Student: The target is a lactococcin 972 family bacteriocin from Streptomyces.

Target sequence: MPTRKKITKIGAATIAAAALLTASPAFAKDVDSKTNGVHAWSYGKNSQVAVKDTVADGWWVYALFQRQKSSTNIQLSNKQGAGKTTYSDNYPNNLITAIRGVVQQDWAPDWYGPTVATGR

Starting binder sequence: SDEDAVRENIRGVRRFFRRHARELPRGGAERGREDMRRMVASAEKLGVPRLVRVARALFREFLRLAAAAQ

Co-folded model of the target and the binder:
Amino acid sequence: MPTRKKITKIGAATIAAAALLTASPAFAKDVDSKTNGVHAWSYGKNSQVAVKDTVADGWWVYALFQRQKSSTNIQLSNKQGAGKTTYSDNYPNNLITAIRGVVQQDWAPDWYGPTVATGR
Amino acid sequence: SDEDAVRENIRGVRRFFRRHARELPRGGAERGREDMRRMVASAEKLGVPRLVRVARALFREFLRLAAAAQ
Repeated sequence: MPTRKKITKIGAATIAAAALLTASPAFAKDVDSKTNGVHAWSYGKNSQVAVKDTVADGWWVYALFQRQKSSTNIQLSNKQGAGKTTYSDNYPNNLITAIRGVVQQDWAPDWYGPTVATGR
Repeated sequence: SDEDAVRENIRGVRRFFRRHARELPRGGAERGREDMRRMVASAEKLGVPRLVRVARALFREFLRLAAAAQ
């Protein structure tokens, strides 16, 4: 059964198309997206994403990202608490093109970090 | 940029208040205060005066709405 989190994620999860339009393969790199409460980053030459909860406030965090073979937003959730990091699966043949850190909030819209393109 | 992301988040809070002011749950006031503190702290860390003023005004409005829901 769908939960309220899944519905909220879909409605709140849009990565701005402008970030994808600026991507260039010649300058591809691992990148970070940070805001108050979350640090998301790509690693492994854009093959993986990690997301860390950086404030002990009881909210959970997630990363939104896209990979080369699809325009679908993918979510990696971290409900482990402050100081903990969650890691994605490794897809070296379907590299990450953009990421965004997000703090889930119950009584306000989710709090978003910047969308950052990898250049892939 | 950090500033662009914070600006867009603050706009989101303002839209949320316009849409949901009548539905402010009494039981959610403490969690909402913590959400508003994140907004204000983020604006203050950037140090952009207009964003700080808007964030603080929204926090005051939240507190007024939460008190009225009692």

Tutor: All structures and outcomes here are computed predictions rather than measurements, so real binding may differ.

Student: Rate F17Y in the binder: helps, hurts, or neutral?

Tutor: It is predicted to hurt badly. Binder F17 has no consistent contact with the target, yet adding a hydroxyl leaves the design without a reliable binding pose. The contacts don't explain this. The starting sequence remains the template, the best design so far and the basis for the next.

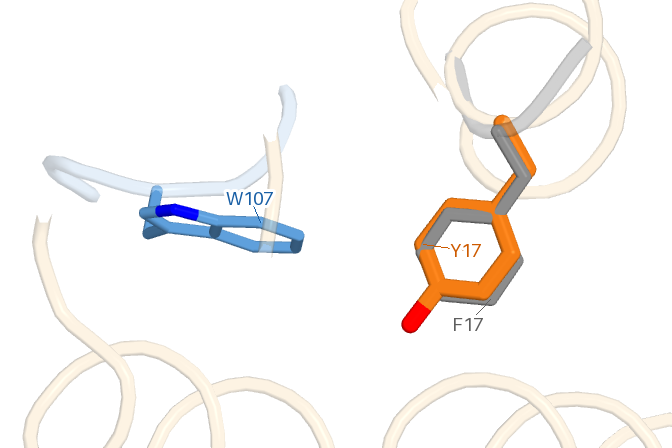
F17Y overlaid on the template's pose near target W107, with the old side chain gray, the new one orange and target residues blue. Each close-up shows one of several predicted models, with close polar atoms joined by dashes; a bond that most other predictions lack is treated as absent in the text.

Student: If you tried V13L+G28N, what would you anticipate for binding?

Tutor: A steep predicted decline. Binder V13 only grazes target P109, as binder G28 does target W107, and the new design cannot be placed with confidence. Either larger residue might crowd that target loop, but their effects can't be separated.

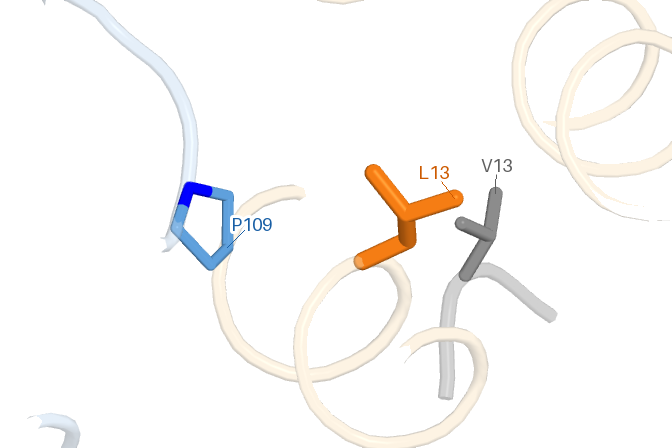
V13L beside target P109.

Student: How would you describe the impact of V6S+N9D?

Tutor: Strongly negative, the prediction suggests. Binder V6 rests against target W111, while binder N9 contacts W111 and Y112 and hydrogen-bonds to the Y112 backbone. No dependable pose remains afterward. Serine offers less nonpolar surface, and aspartate lacks asparagine's side-chain hydrogen-bond donor, so either could contribute.

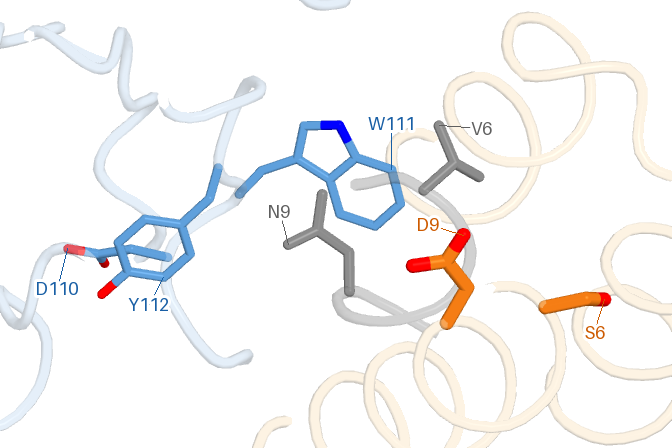
V6S+N9D overlaid on the template's pose, with target D110, W111 and Y112.

Student: What's the effect of R31I on binding, in brief?

Tutor: Very negative, as modelled. Binder R31 lies against target W59 and forms a salt bridge with target D106. With isoleucine, no convincing complex emerges. This lone substitution suggests that arginine's reach and positive charge matter here.

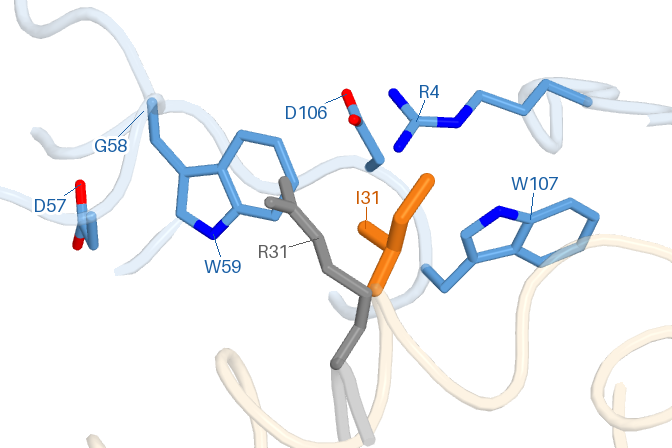
R31I among target D57, W59, D106 and W107.

Student: Would N9R+R31L be preferred over the template?

Tutor: No, the template is predicted to bind far better, and this design finds no trustworthy pose. Leucine cannot keep the salt bridge to target D106, and arginine may be too long to reproduce binder N9's hydrogen bond to target Y112.

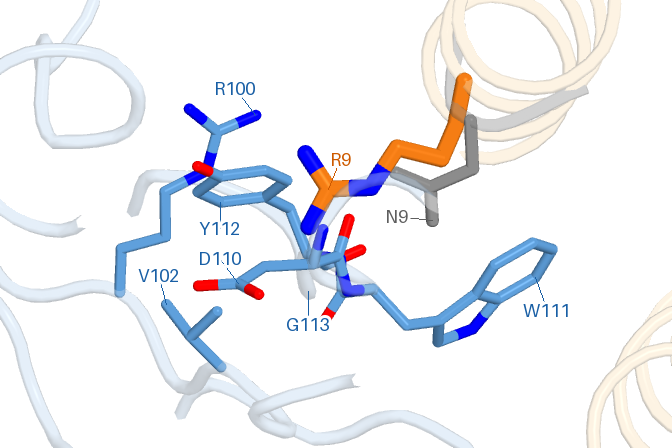
N9R overlaid on the template's pose, near target R100, W111 and Y112.

Student: Does E34I+S42N help, hurt, or neither?

Tutor: It hurts predicted binding. Binder position 34 trades contact with target W59 for D57, putting a nonpolar group beside a charge. Binder N42 keeps serine's contact with target W111 and adds a hydrogen bond to T35, so an extra hydrogen bond is no guarantee of improvement.

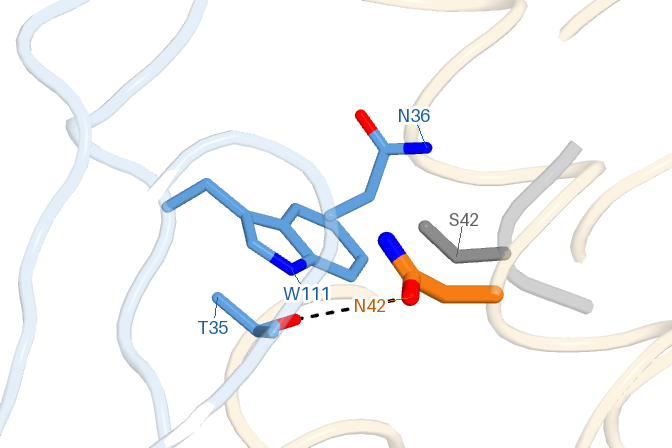
S42N with target T35, N36 and W111.

Student: What outcome would you anticipate from G12A?

Tutor: An improvement in predicted binding. Binder G12 hardly reaches target P109, whereas alanine's methyl group settles against the proline ring. It probably fills a small gap, and alanine also favors a helix more than glycine does. G12A joins the template.

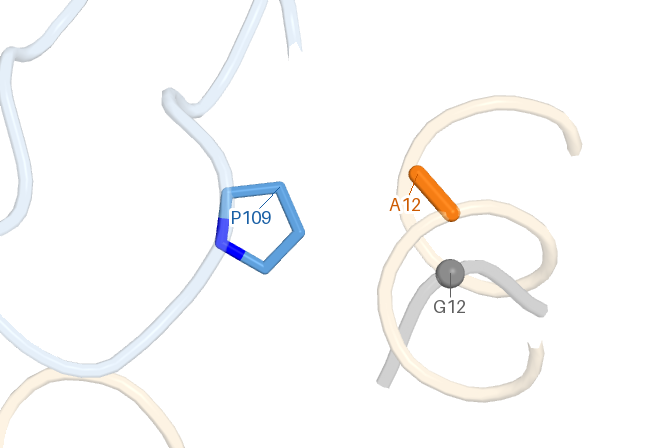
G12A beside target P109.

Student: How would you describe the impact of E23L+R31N?

Tutor: Sharply negative in the prediction. Binder position 23 has no lasting target contact either way. Binder N31 still touches target W59 and W107, but the salt bridge to D106 disappears. Together with R31I, this points toward a need for the charge, though E23L may also contribute.

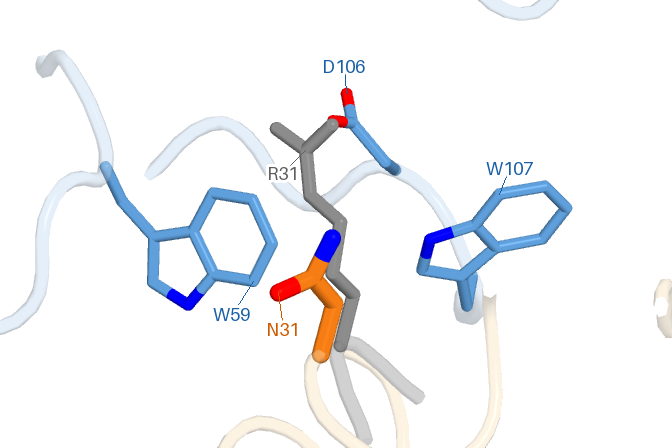
R31N with target W59, D106 and W107.

Student: What's the effect of E34R+D35A?

Tutor: Positive, as predicted. Binder E34 only brushes target D57, while R34 hydrogen-bonds to its backbone and leans on target W59. Binder position 35 gives up contacts with target Q105 and A108 and a hydrogen bond to the W107 backbone, meeting W59 instead.

Elsewhere, binder V13 settles against target P109, binder R38 gains contact with W59 and a hydrogen bond to N36, and binder V6 leaves W111. Removing negative charges near target D57 and D106 plausibly helps, but neither substitution can take sole credit. Both enter the template.

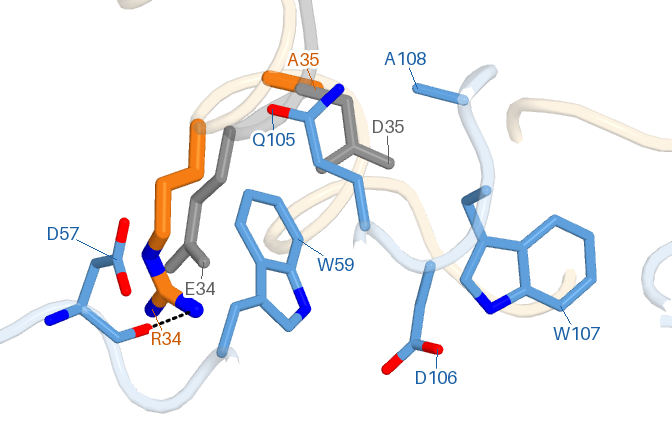
E34R+D35A with target D57, W59, Q105, D106, W107 and A108.

Student: Would F16V+R38M be preferred for engaging the target?

Tutor: No, the template's computed binding is much better. Binder F16 spans target W107, A108 and P109, while the smaller valine meets I7 and P109. Binder M38 stays against target N36, W59 and W111 but loses arginine's hydrogen bonds to N36 and Q105 and its salt bridge to D57. Both losses could matter, and binder V6 returning to target W111 doesn't compensate.

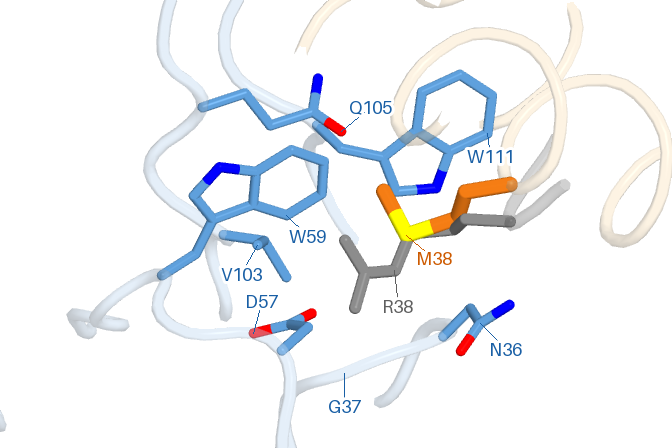
R38M among target N36, D57, W59, Q105 and W111.

Student: Rate A35W+M39F: helps, hurts, or neutral?

Tutor: It is expected to hurt greatly. Binder position 35 leaves target W59 for Q105, A108, P109 and W111, with a hydrogen bond to the P109 backbone. Binder F39 only skims target W111, where methionine sits snugly. The binder shifts: its E8 and A12 reach target Y112, but A12 loses P109, R31 loses W107 and R34 loses W59. The added bulk seems to displace useful contacts.

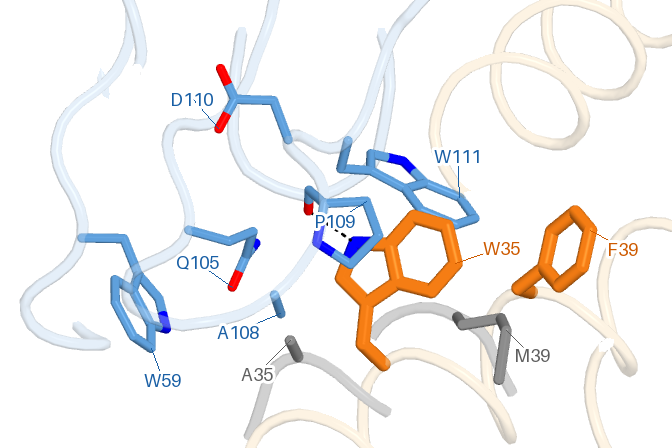
A35W+M39F with target W59, Q105, A108, P109 and W111.

Student: If you tried V13M+L46I, what would you expect?

Tutor: Better predicted binding. Binder M13 keeps valine's contact with target P109 and extends to A108, although binder R38 loses touch with target W59. Flexible methionine may follow the loop more easily than a branched side chain. Binder position 46 has no stable target contact before or after, but could act through the fold. Both substitutions join the template.

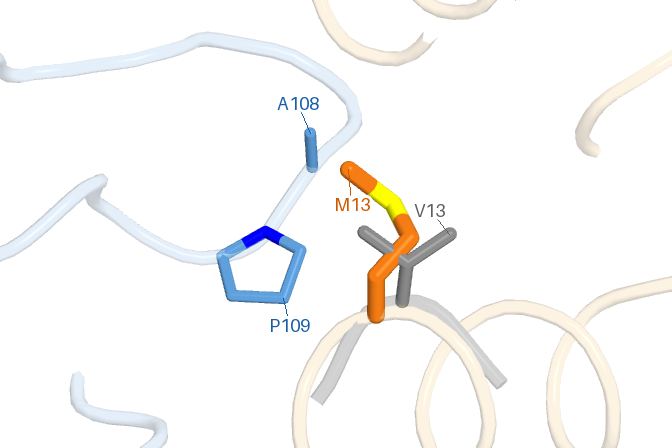
V13M beside target A108 and P109.

Student: How would you describe the impact of N9V+G27Y?

Tutor: Heavily negative in the model, with no credible pose. Valine cannot supply binder N9's side-chain hydrogen bond to target Y112. Binder G27 just brushes target W107, so tyrosine might also crowd that ring.

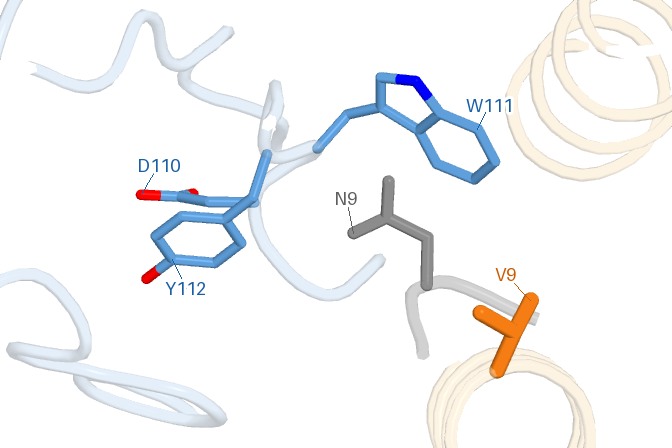
N9V overlaid on the template's pose, with target D110, W111 and Y112.

Student: What's the effect of D2F+A12I?

Tutor: Negative, by prediction. Binder position 2 goes from grazing target K34 and P114 to resting on T35. Binder I12 keeps target P109 and adds G11. Binder V6 regains target W111, and binder P25 replaces L24 against target W107. These contacts don't readily explain the decline.

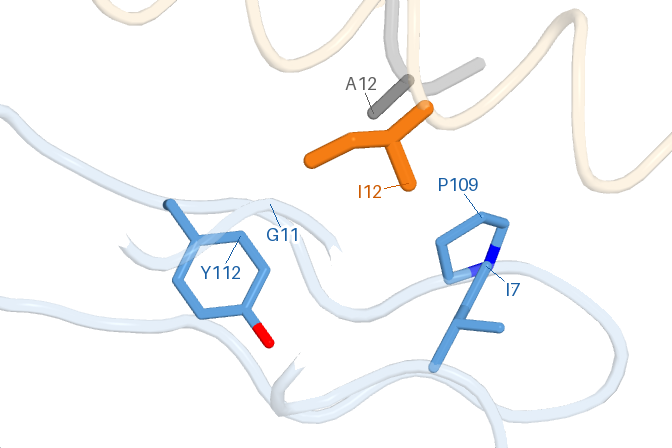
A12I with target I7, G11, P109 and Y112.

Student: Would A5W+A35Y be preferred over the template?

Tutor: No, the template is expected to bind far better. Binder A5 fits against target G113 and P114, and binder A35 against W59. With large aromatic rings in both places, the binder's placement becomes uncertain, perhaps because one or both sites lack room.

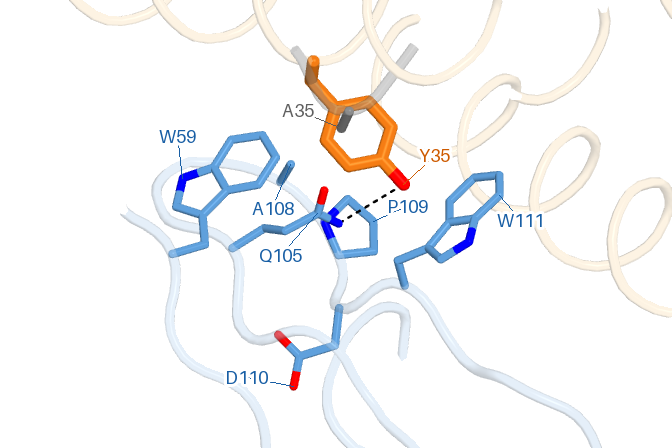
A35Y among target W59, Q105, A108, P109 and W111.

Student: Does D2Y+A5L help, hurt, or neither?

Tutor: It hurts predicted binding severely. Binder Y2 retains only a faint touch on target K34, and binder L5 meets target G113 and P114 as alanine does. Binder R38 exchanges target V103 for W59. Such modest changes leave the size of the drop unexplained, and the template stands.

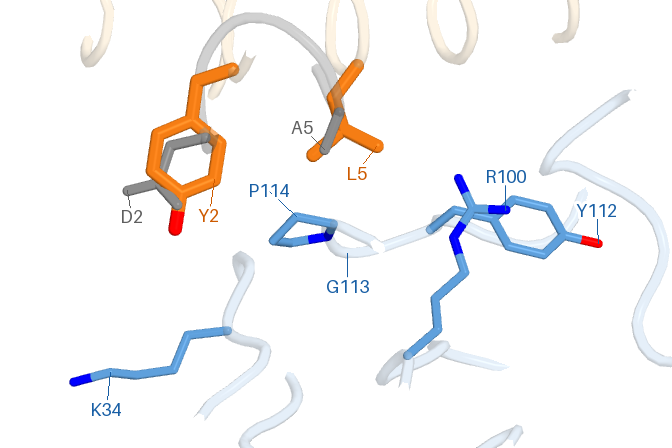
D2Y+A5L with target K34, G113 and P114.

Student: Which design is best overall?

Tutor: The one carrying G12A+V13M+E34R+D35A+L46I. It has a confidently modelled interface and is predicted to bind far better than the start.

Its sequence is: SDEDAVRENIRAMRRFFRRHARELPRGGAERGRRAMRRMVASAEKIGVPRLVRVARALFREFLRLAAAAQ

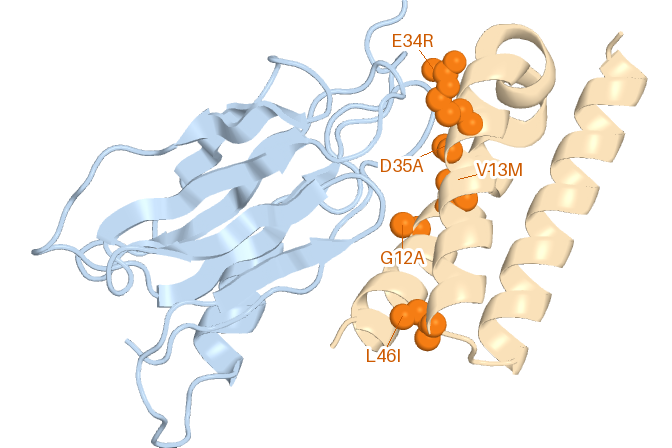
The whole final complex, with the target pale blue, the binder pale orange and the side chains that differ from the start as orange spheres.

Student: What does this target want from a binder?

Tutor: The predictions favor a largely nonpolar helix face along the target loop from W107 to P114. Binder A12, M13 and F16 cover target P109, binder F16 and L24 meet W107, binder M39 and S42 meet W111, and binder A5 fits against G113 and P114.

They also favor well-placed polar side chains: binder N9 for the backbone of target Y112, and arginines at 31, 34 and 38. These provide, respectively, a salt bridge to target D106, a hydrogen bond to the D57 backbone, and links to D57, N36 and Q105.

The predictions argue against removing the charge at binder 31 or adding a hydroxyl to F17. Less certainly, because the evidence comes from paired substitutions, they discourage replacing binder N9 or R38, shrinking F16, or putting bulky side chains at 5, 12 and 35, where alanine fares best.